# Designing a minibinder against phosphatidylinositol kinase

The target is a phosphatidylinositol kinase from Bacteroidota, or possibly one domain of it.

Target sequence: MRKAIVYCHDTEAGLLEESTPGRGYTFTYDKQYMMDRTHDPVSLTMPFREEPYQSGYLFPVFTNMLPEGANRKIVCRSWRLDEKDFFGLLLKIATHDTIGAITVKEVES

Starting binder: SRRERERRIRERIRELFRRSPEARRALRRGASMEEWAAVVARNLGEDPDVRPFLNPDQMQPFFNLIDSALNGGELAEDLRRL

Predicted structure:
């Protein structure tokens, strides 16, 4: 199981969990994040709610952040990652302070 | 081109969600991407641009197109006002 804290505009927005590599994903909004009406959801397809979101695929808001084509191959070779390990790729590209609305940080033990 | 085809698909998805109160209600409820894909497939599944995305190995790219369509353009502004 891998976990990442998801930030939106540098504010902790929720927790992303991978229970089974490539097959089981959960996103749970931070309750305080949702209570502040000035905050945006991470995607319009994922409005605020207390129930966790469940998916068999990594949520598109994160997958859409990933490099494609030749850039993906270069990045995966550099980090020794499987090109199909979208979660692993996300952790590498989003933890190097790539500027954008959404960033992620792996939860270490 | 592939980019032009994807642009056409995204606009058709936006138009579908503009016209469908049922789709907009499901969006407000936080329906899953699998449910969104099913909505698009039922309504646009005979479109030659959309049909290739209905294969199982295209589900992730399909989810990506749906999400990007709904977060873009004037539809996104309308949805934020809900």

All structures and binding outcomes here are predicted by computation, not measured.

## Variant 1

Is there any binding penalty from changing methionine 33 to isoleucine, glutamate 34 to threonine and glutamine 60 to leucine?

Prediction: Yes, a large one, and the binder cannot be placed reliably. In the starting design, Met33 rests on target Thr45 and Pro60, while Glu34 has no stable partner. Binder Gln60 lies against target Tyr57 and Phe86 and hydrogen-bonds to Thr63 and the Leu58 backbone. Leucine's side chain cannot make those bonds, which may contribute.

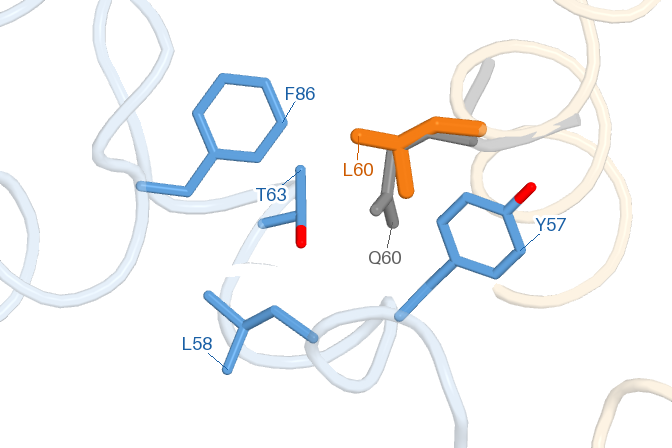
Glutamine 60 to leucine, overlaid on the earlier pose, with the old side chain gray, the new one orange and target Tyr57, Leu58, Thr63 and Phe86 blue. These views use one predicted model apiece and draw its polar contacts as dashes; a bond that most other predictions lack is treated as absent in the text.

## Variant 2

What happens to binding if we change arginine 28 to glutamate and glutamine 60 to arginine?

Prediction: It gets much weaker, with no dependable model of the complex. Binder Arg28 only grazes target Pro47, so suspicion falls on the loss of Gln60. Arginine can donate hydrogen bonds but may be too long or too charged for that site.

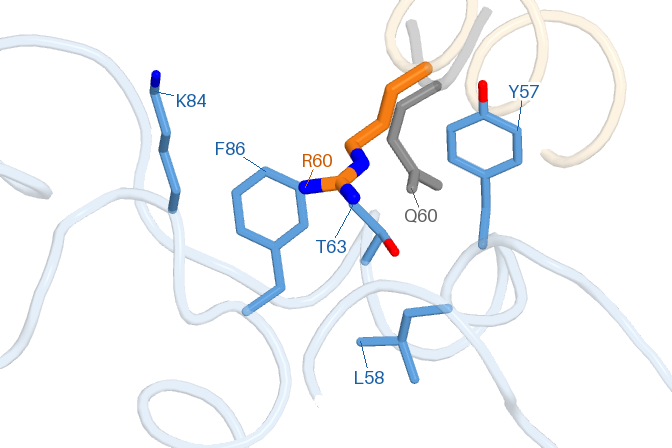
Glutamine 60 to arginine, overlaid on the earlier pose, with target Tyr57, Leu58, Thr63, Lys84 and Phe86.

## Variant 3

Is binding gained or reduced with glycine 30 to tyrosine and glutamate 34 to serine?

Prediction: Reduced. The backbone of Gly30, in a binder loop, hydrogen-bonds to target Arg49, whereas Tyr30 holds no lasting contact. Position 34 has none before or after. The binder shifts, losing its Gln60 bond to target Leu58 and its Leu70 packing against target Thr45. The loop may accommodate a bulky ring poorly.

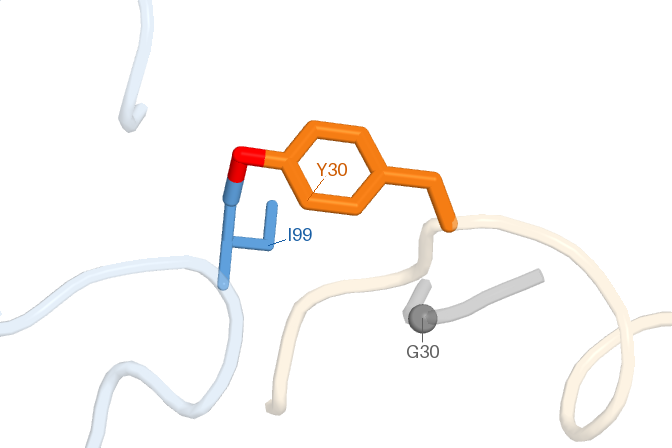
Glycine 30 to tyrosine, with the old binder overlaid on the new pose and target Ile99 drawn.

## Variant 4

Gain, loss or no change from glutamate 6 to lysine and methionine 59 to proline?

Prediction: Gain, and this variant becomes the current lead. In the binder's first helix, Lys6 forms a salt bridge with target Glu68, where Glu6 had no partner. Pro59 lies against target Tyr57 as methionine did, and may stiffen the fourth helix. Either could offset the two contacts lost: binder Met33 with target Thr45, and binder Gln60 with the target's Leu58 backbone.

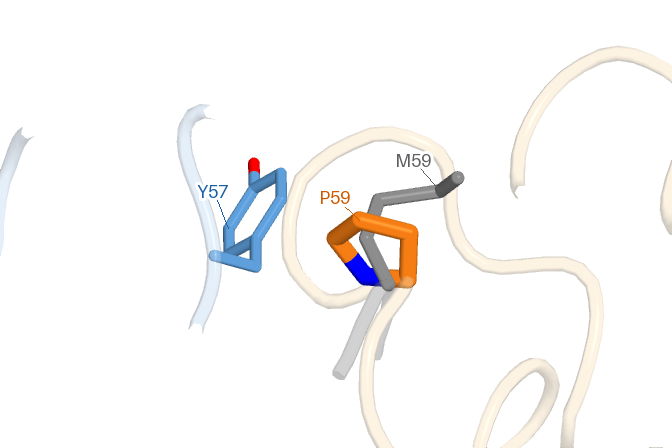
Methionine 59 to proline, with target Tyr57.

## Variant 5

Does binding pay a penalty for leucine 27 to phenylalanine and serine 68 to aspartate?

Prediction: Yes, it does. Leu27, in the binder's second helix, sits against target Thr45, but the larger Phe27 meets Leu44 instead. Binder position 68 brushes target Asn64 either way. Packing rearranges elsewhere, with gains and losses, and binder Gly30 loses its bond to target Arg49. The ring may be pushing the interface into a poorer fit.

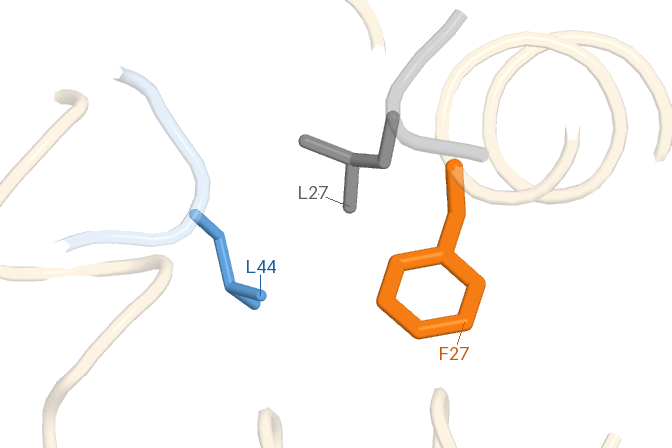
Leucine 27 to phenylalanine, with the old binder overlaid on the new pose and target Leu44 drawn.

## Variant 6

What happens to binding with tryptophan 36 to leucine, valine 40 to isoleucine and arginine 51 to alanine?

Prediction: It improves, and all three replacements join the current lead. In the third helix, Trp36 presses against target Thr45, which Leu36 hardly reaches. Binder positions 40 and 51 have no stable target contact before or after, and Gly30 loses its bond to target Arg49. The contacts do not explain the gain.

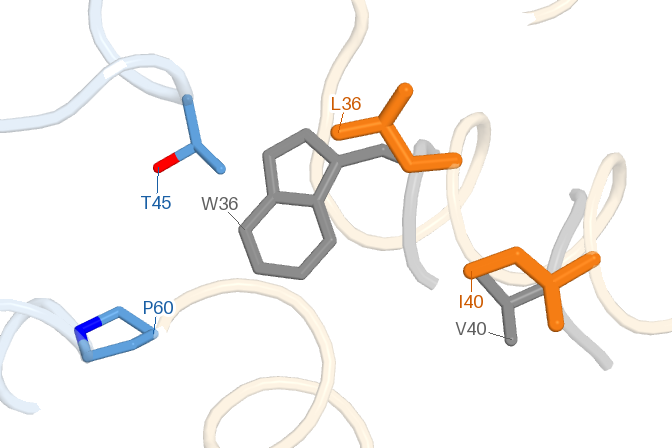
Tryptophan 36 to leucine and valine 40 to isoleucine, with target Thr45 and Pro60.

## Variant 7

Is binding gained or reduced with leucine 27 to isoleucine, methionine 33 to leucine and arginine 80 to isoleucine?

Prediction: Reduced. Binder Leu33 still covers target Thr45 and Pro60, and Ile80 keeps the contact with target Leu44. Ile27, however, loses leucine's hold on target Thr45. Isoleucine branches closer to the backbone, so shape may matter here as much as hydrophobicity.

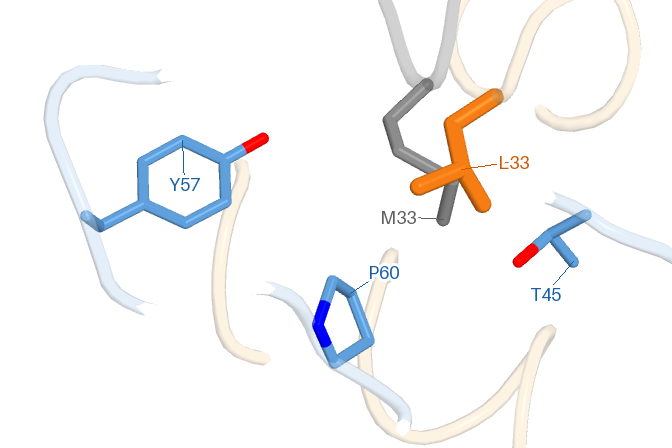
Methionine 33 to leucine, with target Thr45, Tyr57 and Pro60.

## Variant 8

Gain, loss or no change from leucine 27 to tryptophan and glycine 30 to tyrosine?

Prediction: Loss. Binder Trp27 leaves target Thr45 to lie against Leu44 and hydrogen-bond to its backbone. Where Gly30 only skims target Pro47, Tyr30 contacts Thr45, Pro47 and Tyr53 and bonds to the Thr45 backbone. These added contacts do not account for the loss, though fitting two large rings may carry a cost.

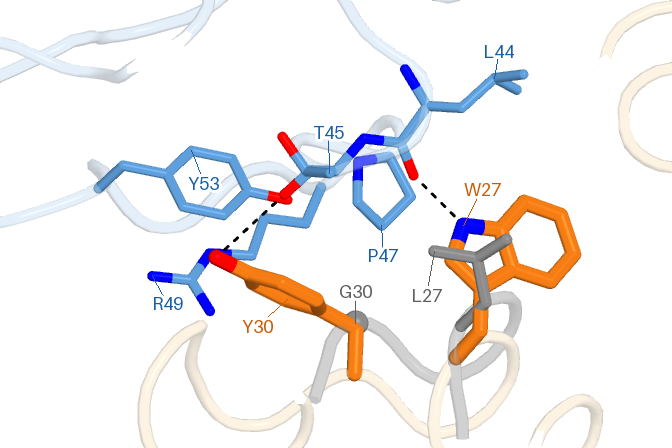
Glycine 30 to tyrosine and leucine 27 to tryptophan, with target Leu44, Thr45, Pro47, Arg49 and Tyr53.

## Variant 9

Any binding penalty from methionine 33 to alanine, asparagine 71 to tyrosine and alanine 76 to proline?

Prediction: Yes, a heavy one, and the binder's placement is uncertain. In the current lead, Asn71 hydrogen-bonds to target Ser43 and the Leu44 backbone, an arrangement tyrosine is unlikely to reproduce. Ala33 lacks methionine's reach toward target Thr45 and Pro60. Proline may distort the fifth helix, where Ala76 grazes target Leu44. Any of these could contribute.

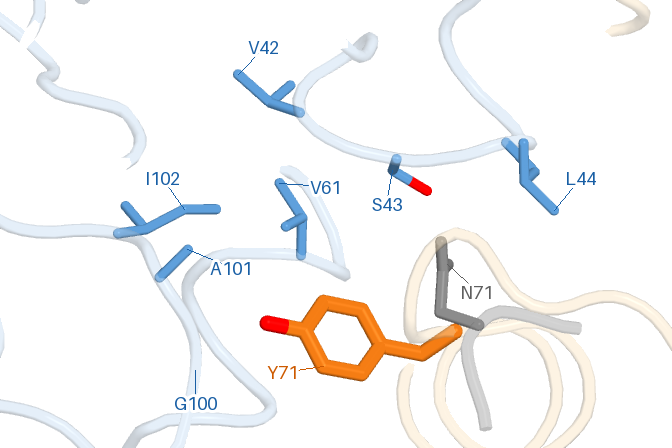
Asparagine 71 to tyrosine, with target residues including Ser43, Leu44 and Val61.

## Variant 10

What happens to binding if we change methionine 33 to isoleucine, glutamine 60 to methionine and phenylalanine 63 to aspartate?

Prediction: It gets weaker. Binder Ile33 keeps target Thr45 but loses Pro60, and binder Leu27 slips off Thr45. Met60 retains target Tyr57 and adds Phe86, while Asp63 trades packing against Tyr57 for a hydrogen bond. Removing glutamine's amide or placing a charge beside this largely nonpolar patch may be responsible.

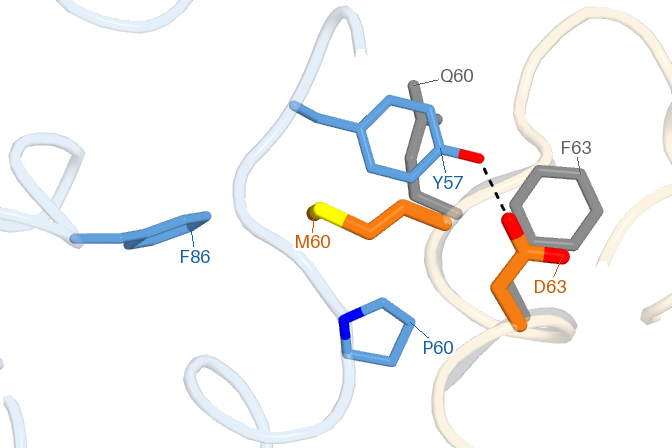
Glutamine 60 to methionine and phenylalanine 63 to aspartate, with target Tyr57, Pro60 and Phe86.

## Variant 11

Is binding gained or reduced with leucine 27 to methionine, aspartate 67 to glutamine and serine 68 to tyrosine?

Prediction: Greatly reduced. Binder Met27 keeps the contact with target Thr45, and Tyr68, like serine, only brushes target Asn64. Asp67, in the fourth helix, hydrogen-bonds to target Ser43, Thr45 and Asn64. Gln67 loses the last of these bonds and the packing against Thr45, suggesting that a short carboxylate suits this polar cluster better.

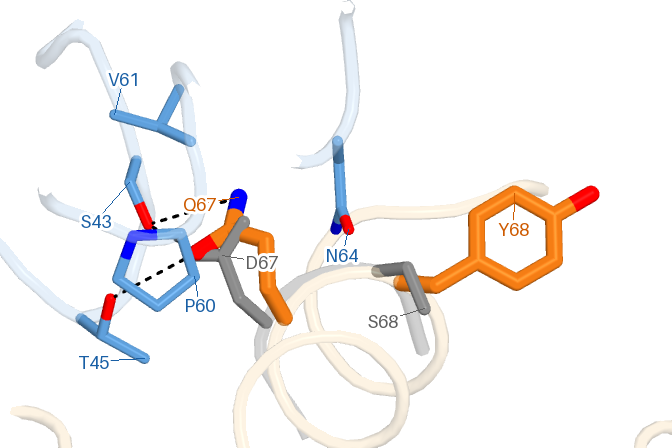
Aspartate 67 to glutamine and serine 68 to tyrosine, with target Ser43, Thr45, Pro60, Val61 and Asn64.

## Variant 12

Gain, loss or no change from methionine 33 to isoleucine and alanine 51 to lysine?

Prediction: Essentially no change, so the current lead stays. Binder Ile33 again loses target Pro60, binder Leu27 loses target Thr45, and position 51 still has no partner. Isoleucine thus seems tolerable, which points to the other replacements in variants 1 and 10. Losing the Leu27 contact also appears not always to be costly.

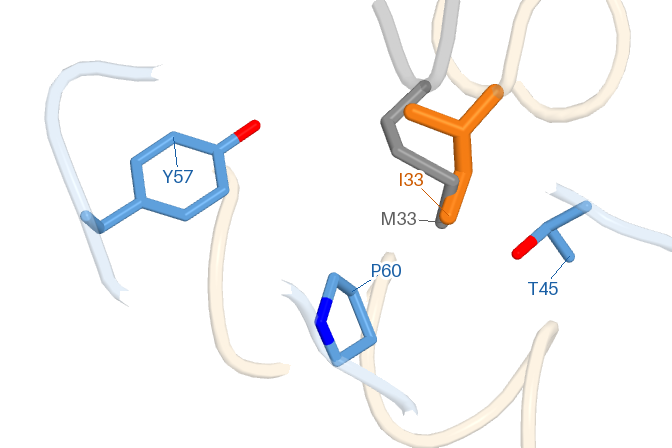
Methionine 33 to isoleucine, with target Thr45, Tyr57 and Pro60.

## Variant 13

Any binding penalty from phenylalanine 63 to glycine and leucine 82 to glutamine?

Prediction: None; binding improves, and both replacements enter the current lead. Binder Phe63 leans on target Tyr57, whereas Gly63 only skims Tyr57 and Pro60. Position 82 has no stable contact either way. Elsewhere, binder Gly30 regains its bond to target Arg49, while Gln60 and Asn71 gain packing against target Thr63 and Leu44 respectively. Removing the ring may let the binder settle better, though its effect is not isolated.

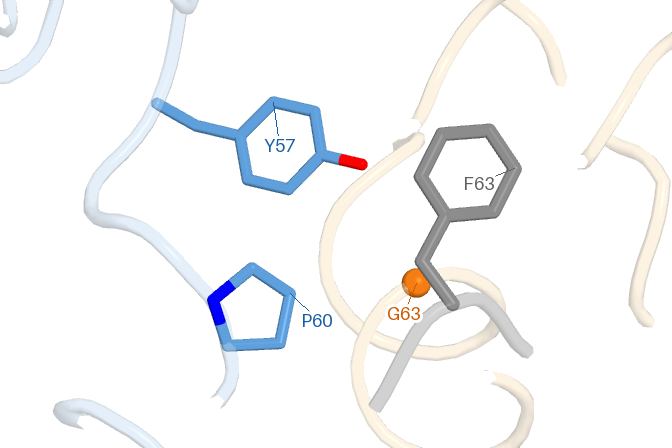
Phenylalanine 63 to glycine, with target Tyr57 and Pro60.

## Variant 14

What happens to binding with asparagine 64 to tryptophan, aspartate 67 to histidine and alanine 76 to aspartate?

Prediction: It weakens sharply, and no convincing complex emerges. Binder Asn64 fits against target Thr63 and Asn64, with a backbone hydrogen bond to the latter. Tryptophan may crowd that spot, while histidine removes the carboxylate bridging target Ser43, Thr45 and Asn64. Asp76 could also bring a charge near the target's nonpolar Leu44.

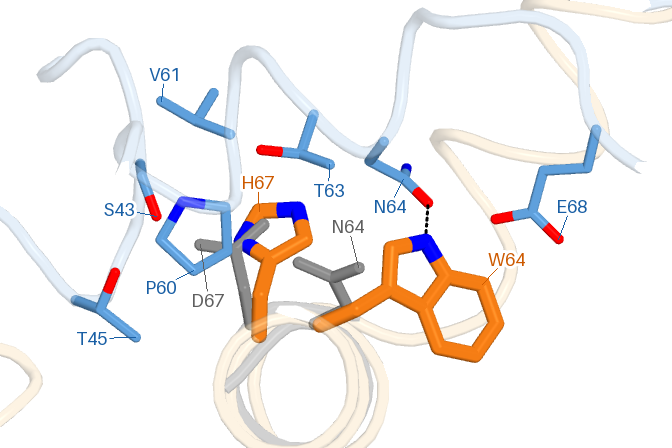
Aspartate 67 to histidine and asparagine 64 to tryptophan, with target residues including Ser43, Thr45, Thr63 and Asn64.

## Variant 15

Is binding gained or reduced with methionine 33 to proline and asparagine 64 to tyrosine?

Prediction: Much reduced, with no trustworthy bound arrangement. In the current lead, Met33 spans target Thr45, Tyr57 and Pro60, probably beyond proline's reach. Tyrosine may be too bulky for the space binder Asn64 occupies against target Thr63 and Asn64. The two effects cannot be separated.

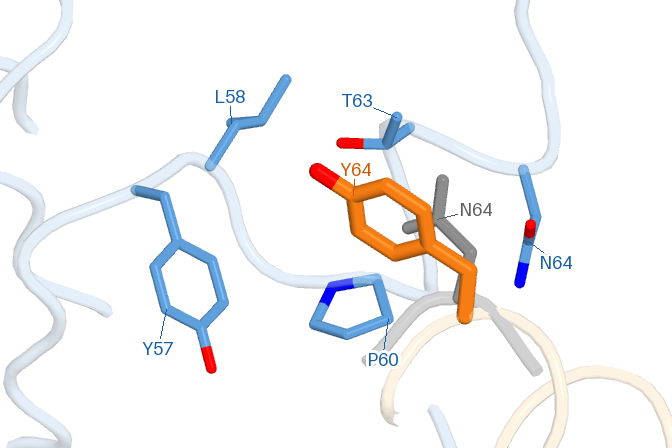
Asparagine 64 to tyrosine, with target Tyr57, Leu58, Pro60, Thr63 and Asn64.

## Variant 16

Gain, loss or no change from glutamate 34 to leucine and serine 68 to proline?

Prediction: A large loss, leaving the binding mode unresolved. Binder Glu34 has no regular partner and Ser68 merely grazes target Asn64, so direct contacts explain little. Proline lacks a backbone amide hydrogen and may disrupt the fourth helix right beside Asp67.

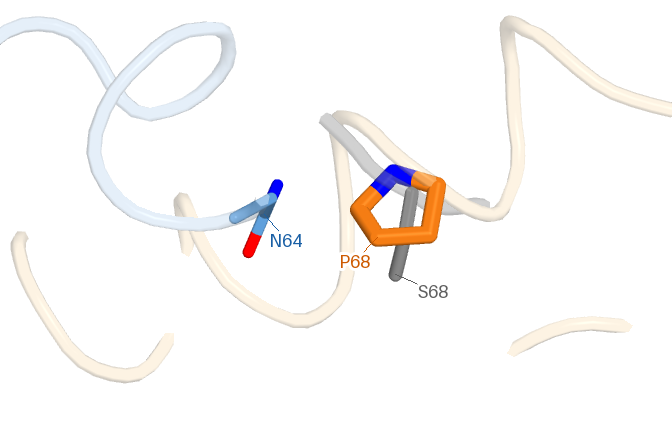
Serine 68 to proline, with target Asn64.

## Variant 17

Is there a binding penalty from glutamate 34 to serine, proline 59 to isoleucine and isoleucine 66 to lysine?

Prediction: Yes, a severe one, and the binder finds no reliable position. In the current lead, Pro59 rests on target Tyr57, Ile66 hardly reaches target Thr45, and Glu34 makes no lasting contact. Lysine might disturb the binder's own packing, or losing proline might loosen the fourth helix, but the contacts do not settle it.

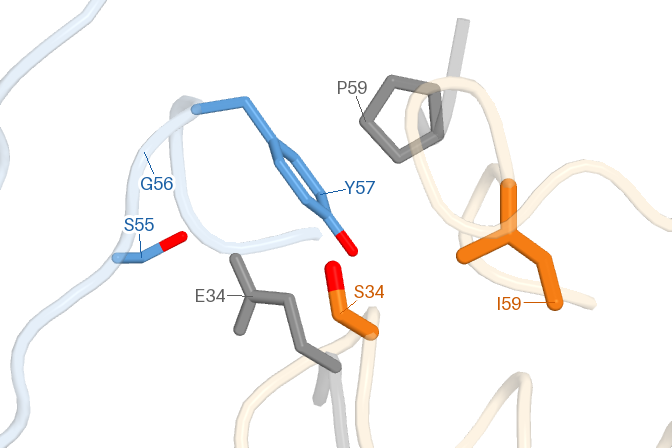
Glutamate 34 to serine and proline 59 to isoleucine, overlaid on the earlier pose, with target Ser55, Gly56 and Tyr57.

## What the target wants

The best design is variant 13, which also carries the replacements from variants 4 and 6. It is predicted to bind far better than the start, with a confidently modelled interface.

Final binder: SRRERKRRIRERIRELFRRSPEARRALRRGASMEELAAVIARNLGEDPDVAPFLNPDQPQPFGNLIDSALNGGELAEDLRRQ

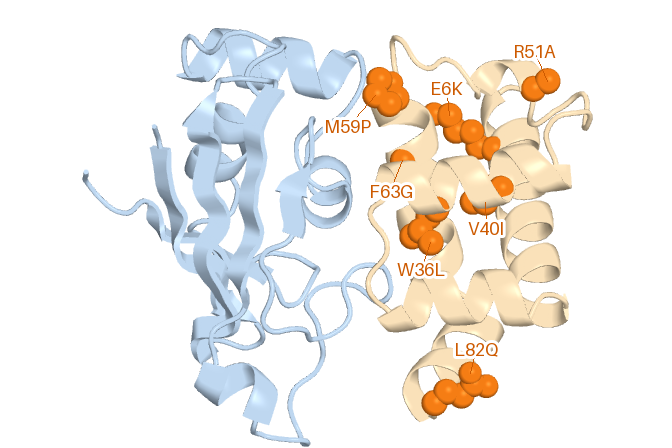
The whole final complex, with the target pale blue, the binder pale orange and side chains that differ from the start as orange spheres.

The predictions favor a fourth helix with modestly sized polar side chains. Binder Gln60 bonds to target Leu58 and Thr63, and binder Asn64 fits against target Thr63 and Asn64. Asp67 links target Ser43, Thr45 and Asn64, while Asn71 bonds to target Ser43 and Leu44.

Around these, the models favor mostly nonpolar packing: binder Leu27 and Leu70 on target Thr45, Pro59 on target Tyr57, and Leu79 and Arg80 on target Leu44. Binder Met33 covers target Thr45, Tyr57 and Pro60, though isoleucine appears acceptable. Glycine suits binder positions 30 and 63. Every gain comes from combined replacements, so individual credit is uncertain, and the Lys6 salt bridge is not among the final contacts.

The predictions disfavor variants with aromatic rings at binder positions 27, 30, 64 or 71, with Gln60 or Asp67 replaced, or with proline at 33, 68 or 76. Every variant replacing binder Glu34 also fares worse, although always alongside other changes. Preserving the polar network appears to matter more than adding bulk or contacts.